The target is an HPt domain-containing protein from Myxococcota, or possibly one domain of it: MSRERFIELMTPALIRFGQDLKSLLRIVEDPEIDDQSRVAAAGALMHVISSPGAIPGVRGVLRYLGDALVIRLVLRDVRKRSPQGFRKHLEESPEMLDPLSEELEAMRAYLGDRVDVLEKAVTKFPTLNHQGHQAAACVDNPESSTWLYDAVHEALIDEIDFDEEDVVRELKQIDQILAPLDSRVSR

The starting binder is a nanobody: QVQLQESGGGLVQPGGSLRLSCAASGRTFSIYTMGWFRQAPGKGREFVASIYSAFDITDYTDSVKGRFTISRDNAKNTMYLQMNNLKPEDTATYYCARNDGSPGDNSPESYGHWGQGTQVTVSS

Computed backbone of the complex, before any changes:
């Protein structure tokens, strides 16, 4: 069942969500990753810390599920653009990056064309500006890169600390994400 | 320090074409949104076109859609504006600029670095 497989993969992904944010920071900071991928990773982090989530109208753990999904789409694109750089990060954080292909497959199998809503959201991450910091500046300008590092770590302390019981309980309600995504599917 | 330099302006007859170039220093075109603006005498700077570098997403003011094409060559660190079917109302000084504010904001206030401008005159 695509639903059960999706829950199976997303449960540990949400439990390690804070580590995924730190992995994205390492990608932003790595000059061996291509510039476009670094900017997209910075934009994904800015999206997480500044917006209500990639899936409209959902709250709690399910809101962060949307963020986890768009992060995987960004990581897919990093892997495609900078495969050697990505492999280095994979070797340093295998528990977080080894499942990527399975997670992407399960996402497509469960969500179907609804993934296109998330794909569209990802294209806008590099355009984000939050508190006067552009995603591009977070790659190029030490003041903005320091701001991003600090903002992510603050969010991890204040907002992003999921209890495993809450993740398991909330993911039983995973189908709640389908209707909001259906309202945005491009025809 | 970002430096932007336009070239390619000139005198052209109505219906003619010009290709403007904007050269930049550093990593400007690989990661920042860039734009073209124009200014006729006695008027403010008007948005013409922008290109968002990460995904080559483009935007145009309505009066130039279908006639002008913005593009870039990251290897040469250069942005272009291909201007076809030029009309007298396109006469202006054209500026390239880098967006330092909000990349989706096409107002001049969102752009923090500007070139010196190149003149385009469309006259019979």
């Amino acid at each position: 069942m695509s639903r059960e497989r999706f829950i199976e993969l997303m449960t540990p992904a949400l439990i390690r969500f804070g580590q995924d944010l730190k992995s994205l920071l390492r990608i932003v900071e790595d000059p061996e990753i291509d510039d476009q991928s670094r900017v997209a990773a910075a934009g994904a982090l800015m999206h997480v810390i500044s917006s209500p989530g990639a899936i409209p109208g959902v709250r709690g753990v399910l809101r962060y599920l949307g963020d986890a999904l768009v992060i995987r789409l960004v990581l897919r694109d990093v892997r495609k653009r900078s495969p050697q750089g990505f492999r280095k990060h994979l070797e340093e954080s295998p528990e977080m990056l080894d499942p990527l292909s399975e997670e992407l497959e399960a996402m497509r199998a469960y969500l179907g064309d609804r993934v296109d809503v998330l794909e569209k959201a990802v294209t806008k991450f590099p355009t984000l500006n939050h508190q006067g910091h552009q995603a591009a500046a977070c790659v190029d300008n030490p003041e903005s890169s320091t701001w991003l590092y600090d903002a992510v770590h603050e969010a991890l302390i204040d907002e992003i600390d999921f209890d495993e019981e809450d993740v398991v309980r909330e993911l039983k309600q995973i189908d709640q994400i389908l209707a909001p995504l259906d309202s945005r599917v491009s025809r | 320090q970002v430096q932007l330099q336009e070239s390619g302006g000139g005198l052209v007859q109505p219906g003619g074409s010009l290709r403007l170039s904007c050269a930049a220093s550093g990593r400007t075109f690989s990661i920042y949104t860039m734009g073209w603006f124009r200014q006729a005498p006695g008027k403010g700077r008007e948005f013409v076109a922008s290109i968002y570098s990460a995904f080559d997403i483009t935007d145009y003011t309505d009066s130039v859609k279908g006639r002008f094409t913005i593009s870039r060559d990251n290897a040469k660190n250069t942005m272009y504006l291909q201007m076809n079917n030029l009309k007298p109302e396109d006469t202006a000084t054209y500026y390239c600029a880098r967006n330092d504010g909000s990349p989706g904001d096409n107002s001049p206030e969102s752009y923090g670095h500007w070139g010196q401008g190149t003149q385009v005159t469309v006259s019979s």

The site is mostly helical. In the nanobody's CDR1, Arg27 and Ser30 engage target Asp35, while Ile31 and Tyr32 lie against target Ala136 and Asp140. CDR2 covers target Pro126, and the CDR3 backbone hydrogen-bonds to the target's loop residues Asn129 and Gln134. Numbering is sequential along each chain, with no antibody scheme applied. All structures here are computed models, and all binding outcomes are predictions drawn from them.

The first variant changes the binder's arginine 27 to glycine, isoleucine 31 to leucine and glycine 101 to proline. Arg27 forms a salt bridge with target Asp35, Ile31 sits against target Val39 and Ala136, and the Gly101 backbone bonds to target Asn129 and Gln134. Against the starting design, the trio likely loses on predicted binding. No reliable pose emerges, perhaps because the salt bridge is gone or because proline constrains the backbone.

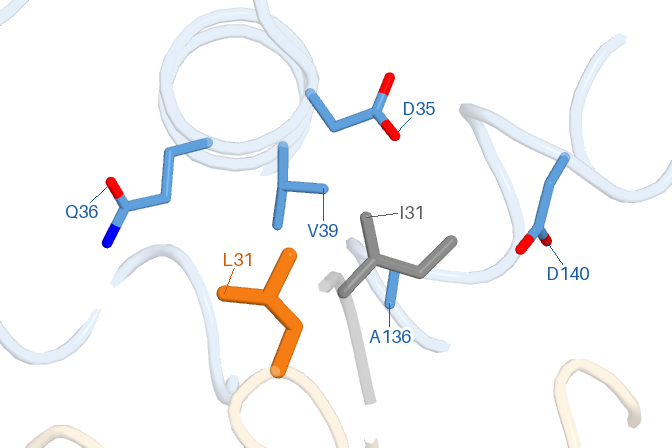
Isoleucine 31 to leucine, with the old side chain gray, the new one orange, and target residues including Asp35, Val39, Ala136 and Asp140 blue. The close-ups each come from a single predicted structure, whose polar contacts are dashed; the text goes by what most predictions agree on, which may be fewer bonds.

Again from the start, we change glycine 101 to phenylalanine and serine 102 to asparagine. Gly101 makes the backbone bonds just described, and Ser102 only grazes target Asn129. Carrying both, the nanobody is predicted to be a much stronger binder, and becomes the current lead. Phe101 keeps only the bond to target Asn129, and Asn102 brushes target Thr127 and Asn129, so the contacts do not explain the gain.

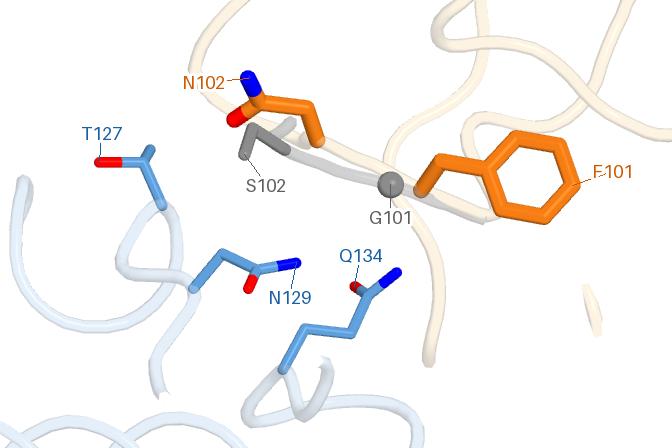
Glycine 101 to phenylalanine and serine 102 to asparagine, beside target Thr127, Asn129 and Gln134.

In CDR2 we change phenylalanine 55 to isoleucine and isoleucine 57 to lysine. Phe55 rests on target Ala40 and Pro126, while Ile57 just reaches target Thr123. This variant falls far short of the current lead in modeled binding and cannot be placed with confidence. Either the lost ring or the added charge could be responsible.

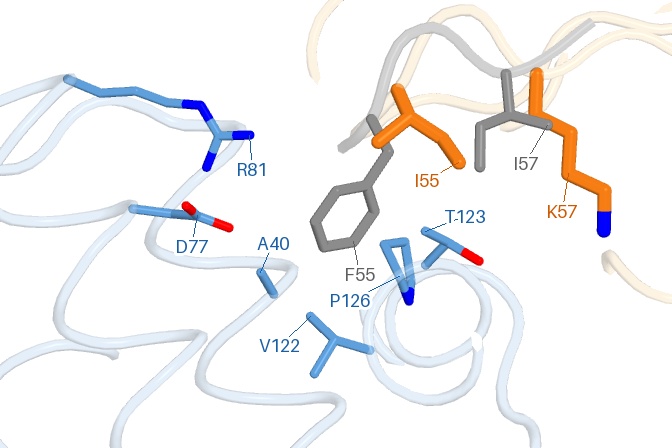
Phenylalanine 55 to isoleucine and isoleucine 57 to lysine, near target Ala40, Arg81, Thr123 and Pro126.

Next come phenylalanine 29 to isoleucine, isoleucine 57 to lysine and phenylalanine 101 to glycine. Phe29 has no stable target contact, Ile57 skims target Thr123, and the Phe101 backbone bonds to target Asn129. Taken together, they appear to strongly disfavor binding in the model. The pose is again uncertain, and suspicion falls on Lys57, shared with the previous variant.

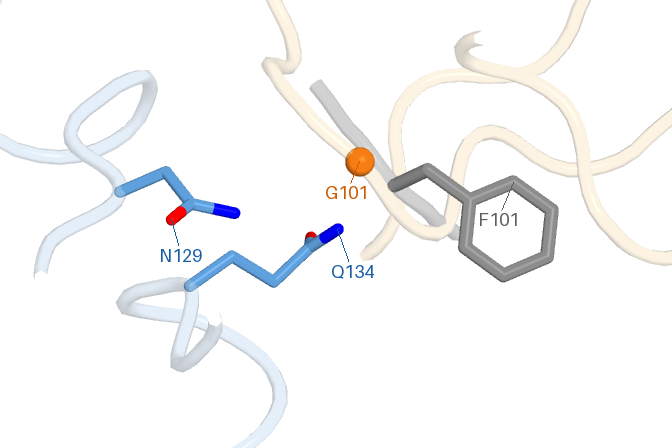
Phenylalanine 101 to glycine, beside target Asn129 and Gln134.

Another variant combines threonine 33 to glutamate, phenylalanine 55 to isoleucine and phenylalanine 101 to glycine. Thr33 makes no lasting contact, Phe55 covers target Ala40 and Pro126, and Phe101 bonds through its backbone to target Asn129. Against the current lead, this set likely wins on predicted binding, and all three are carried forward. Ile55 still meets target Pro126, Gly101 keeps the backbone bond, and Glu33 finds no steady partner. Elsewhere, Tyr32 picks up target Ala137, and Asn102 gains a hydrogen bond to target Asn129. Glycine may let CDR3 settle better, though no mutation is isolated.

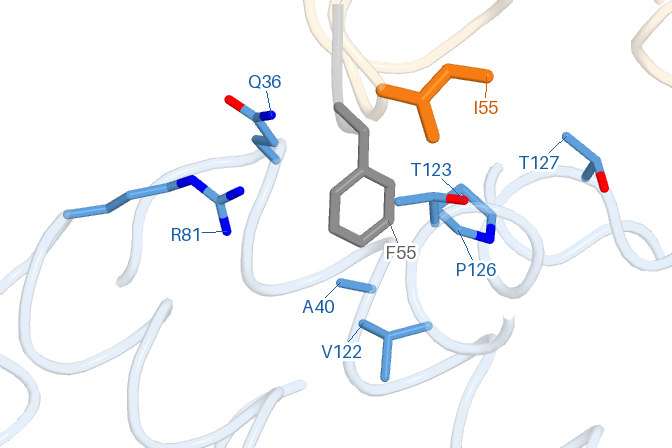
Phenylalanine 55 to isoleucine, near target Gln36, Ala40, Pro126 and Thr127.

On this new lead we change alanine 54 to asparagine, aspartate 56 to glycine and glycine 112 to asparagine. Ala54 nestles against target Val39 and Pro126, and both its backbone and Asp56 hydrogen-bond to target Gln36. Gly112 has no regular target contact. With these mutations, the nanobody is expected to be a much weaker binder. No dependable pose results; a polar group on a nonpolar patch and the loss of Asp56 are both plausible causes.

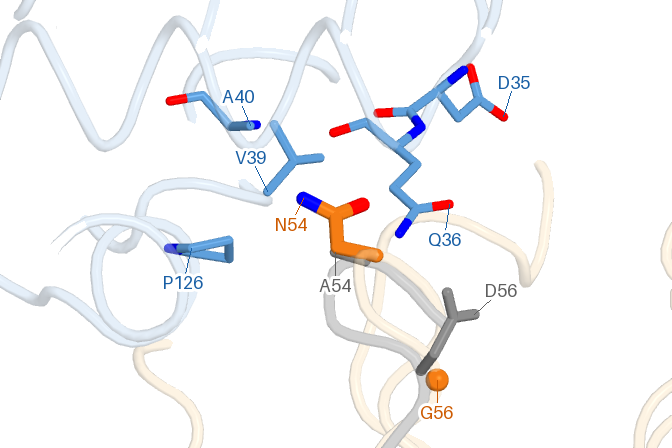
Alanine 54 to asparagine and aspartate 56 to glycine, overlaid on the earlier pose near target Gln36, Val39 and Pro126.

Now we try aspartate 56 to asparagine and aspartate 100 to asparagine. Asp56 bonds to target Gln36, and the Asp100 backbone to target Gln134. The variant greatly underperforms the current lead in computed binding and has no convincing pose. Since asparagine nearly preserves aspartate's shape, charge or hydrogen-bonding pattern probably matters at one or both positions.

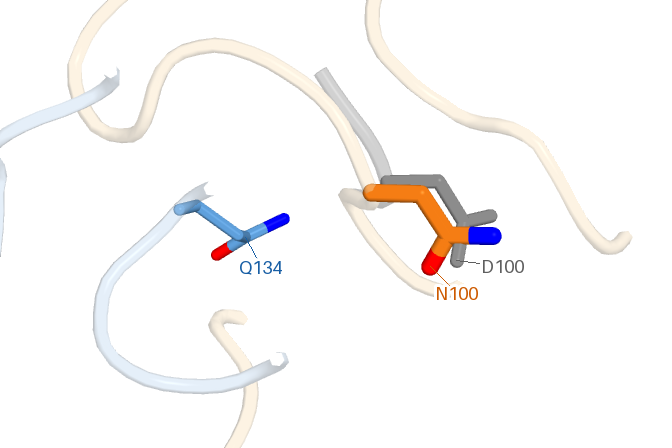
Aspartate 100 to asparagine, overlaid on the earlier pose beside target Gln134.

The next pair is aspartate 56 to tyrosine and proline 103 to threonine. Asp56 holds target Gln36, and Pro103 lies against target Thr127 and Gln134. Together they appear to weigh heavily against predicted binding. Tyr56 scarcely reaches target Gln36. Thr103 keeps target Thr127 and adds a backbone bond to target Asn129, but leaves target Gln134, while Gly101 and Asn102 lose their own bonds. The cost may be spread over both loops.

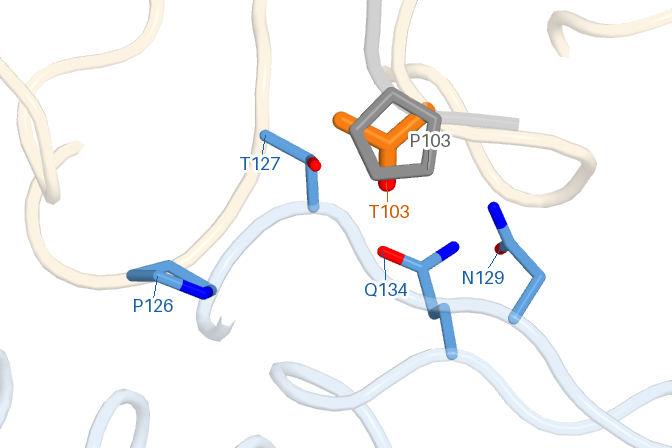
Proline 103 to threonine, among target Pro126, Thr127, Asn129 and Gln134.

We then change tyrosine 52 to methionine and asparagine 102 to glycine. Tyr52 covers target Pro126 and Thr127 and hydrogen-bonds to that proline's backbone; Asn102 bonds to target Asn129. Against the current lead, the pair likely loses by a wide margin on modeled binding. The pose is unresolved, but neither replacement can offer the original side-chain hydrogen bond, which may be the reason.

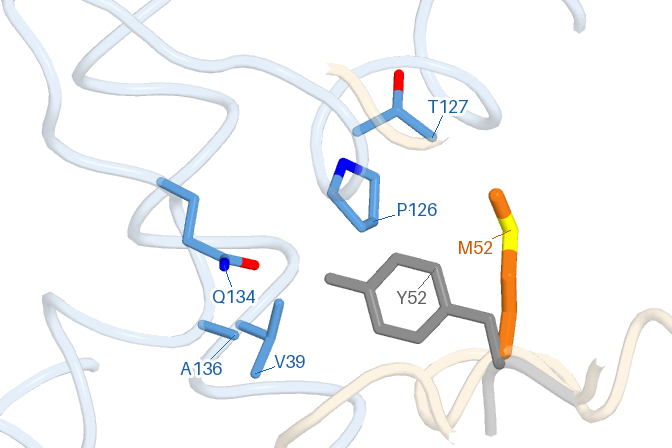
Tyrosine 52 to methionine, overlaid on the earlier pose near target Val39, Pro126 and Thr127.

Consider alanine 54 to glycine with isoleucine 55 to phenylalanine. Both old residues touch target Pro126, and Ala54 also meets target Val39. Carrying these, the nanobody is predicted to bind more weakly than the current lead. Phe55 spreads over target Gln36, Val39 and Pro126, while Gly54 retains only its backbone bond to target Gln36. The larger ring apparently cannot make up for the missing methyl or a looser backbone.

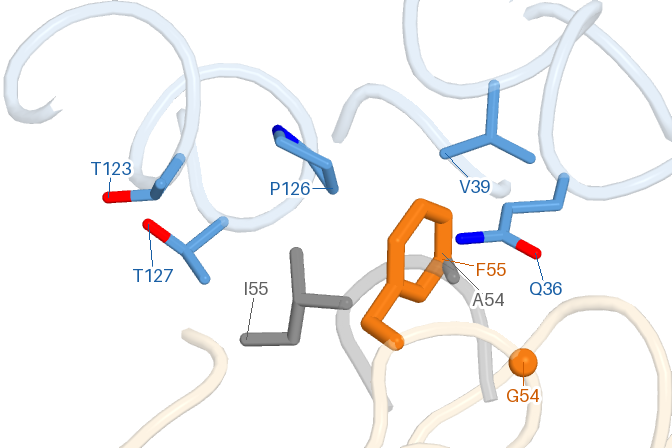
Alanine 54 to glycine and isoleucine 55 to phenylalanine, near target Gln36, Val39 and Pro126.

In CDR3 we change aspartate 100 to asparagine and glycine 101 to methionine. Their backbones bond to target Gln134 and Asn129, respectively. This variant underperforms the current lead in predicted binding. Both backbone bonds survive, but neighboring Asn102 loses its bond to target Asn129, suggesting an unhelpful shift in the loop.

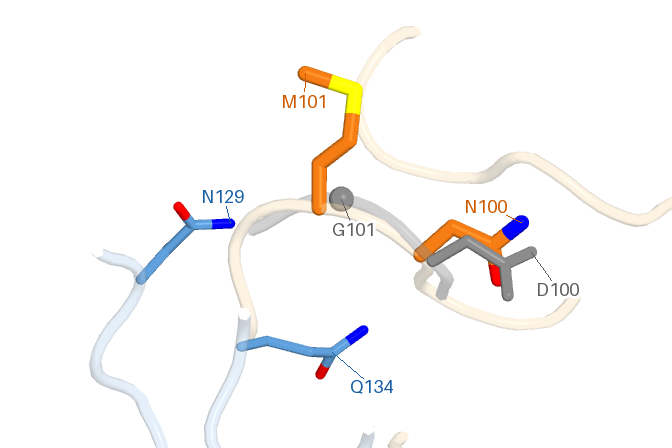
Aspartate 100 to asparagine and glycine 101 to methionine, beside target Asn129 and Gln134.

Next we change tyrosine 32 to tryptophan, serine 53 to glycine and alanine 54 to isoleucine. Tyr32 lies along target Gln134, Ala136 and Ala137 and bonds to target Asp140. Ser53 grazes target Gln36, and Ala54 touches target Val39 and Pro126. As a set, these appear to disfavor computed binding. Trp32 preserves the tyrosine's contacts, Gly53 disengages, and Ile54 trades packing against target Pro126 for target Gln36. Ile31 gains target Val39, but Ser30 loses its packing against target Asp35, and Asn102 its hydrogen bond. The added bulk may reseat the nanobody.

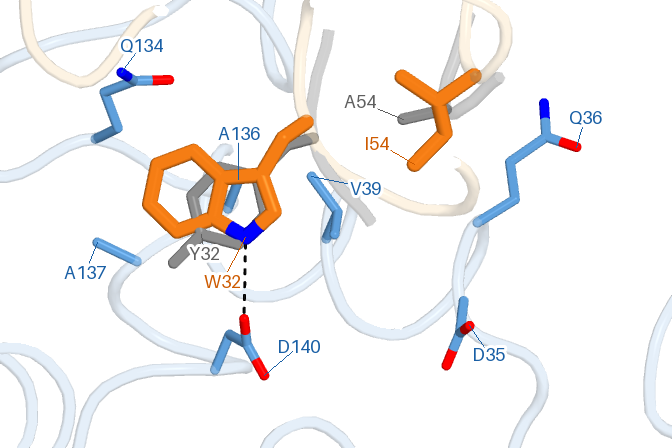
Tyrosine 32 to tryptophan and alanine 54 to isoleucine, near target Gln36, Val39, Ala136 and Asp140.

Another pairing is serine 53 to tyrosine and proline 103 to glutamine. Ser53 lightly touches target Gln36, and Pro103 rests on target Thr127 and Gln134. Against the current lead, this likely loses heavily on predicted binding. Tyr53 now leans on target Gln36, but Gln103 retains only target Thr127. As with threonine here, losing proline's rigidity and its contact with target Gln134 may be costly.

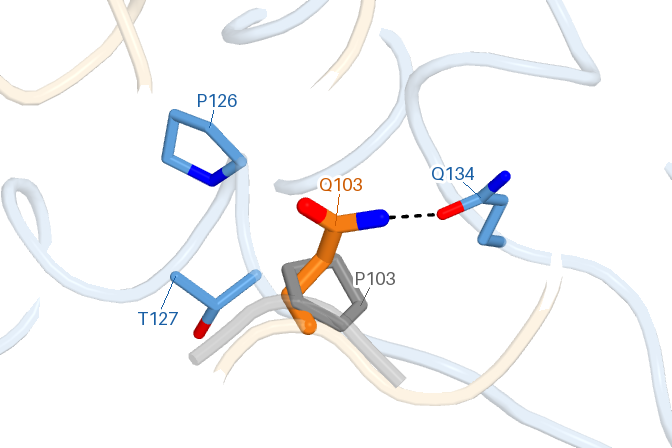
Proline 103 to glutamine, beside target Pro126, Thr127 and Gln134.

We also try tyrosine 32 to isoleucine and isoleucine 55 to tyrosine. Tyr32 spans the target surface from Gln134 to Asp140, and Ile55 sits on target Pro126. With both, the nanobody is expected to bind far more weakly than the current lead. No trustworthy pose is found. Isoleucine cannot reproduce the hydrogen bond to target Asp140, a plausible cause, although Tyr55 may contribute.

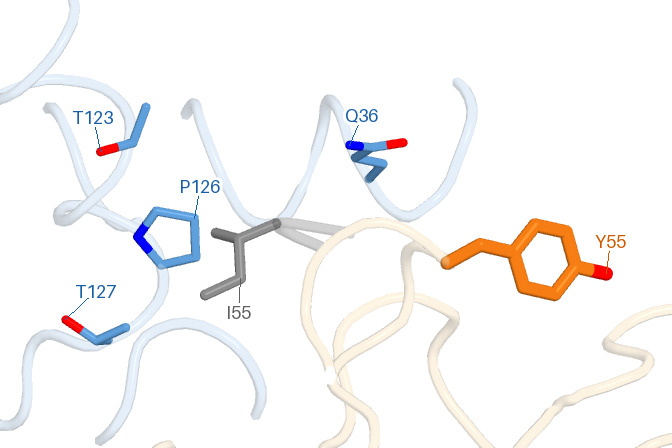
Isoleucine 55 to tyrosine, overlaid on the earlier pose near target Gln36, Thr123, Pro126 and Thr127.

Now take phenylalanine 29 to isoleucine and proline 108 to alanine. Neither old residue touches the target consistently. This variant outperforms the current lead in predicted binding and replaces it. Ile29 and Ala108 make no steady target contact either, so the contacts offer no explanation; an effect on loop shape is possible.

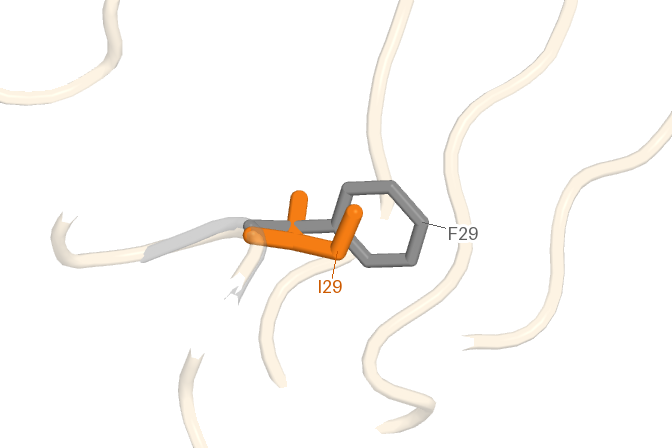
Phenylalanine 29 to isoleucine, with no target residue close enough to draw.

That variant is the best overall, with a confidently modeled interface and far better predicted binding than the start. It carries Ile29, Glu33, Ile55, Asn102 and Ala108: QVQLQESGGGLVQPGGSLRLSCAASGRTISIYEMGWFRQAPGKGREFVASIYSAIDITDYTDSVKGRFTISRDNAKNTMYLQMNNLKPEDTATYYCARNDGNPGDNSAESYGHWGQGTQVTVSS

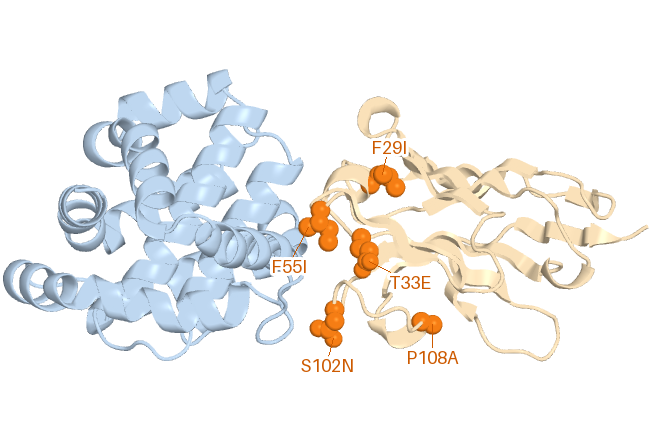
The whole final complex, with the target pale blue, the binder pale orange, and side chains that differ from the start as orange spheres.

Because mutations always come in groups here, preferences at single positions remain inferences. In CDR1, the predictions favor a positive Arg27 and a small polar Ser30 at target Asp35, a hydrophobic Ile31, and an aromatic hydrogen-bond donor, Tyr32, at target Asp140. In CDR2, they favor surrounding target Pro126 with Tyr52, a small Ala54 and a hydrophobic residue such as Ile55, while Asp56 bonds to target Gln36. In CDR3, they favor backbone bonds from residues 99 to 101 to target Gln134 and Asn129, an Asn102 amide reaching that same asparagine, and Pro103 against target Thr127 and Gln134.

The predictions argue against lysine at binder position 57, against either enlarging or trimming Ala54, against replacing Asp56 or Pro103, and against changes that pull Asn102 away from target Asn129.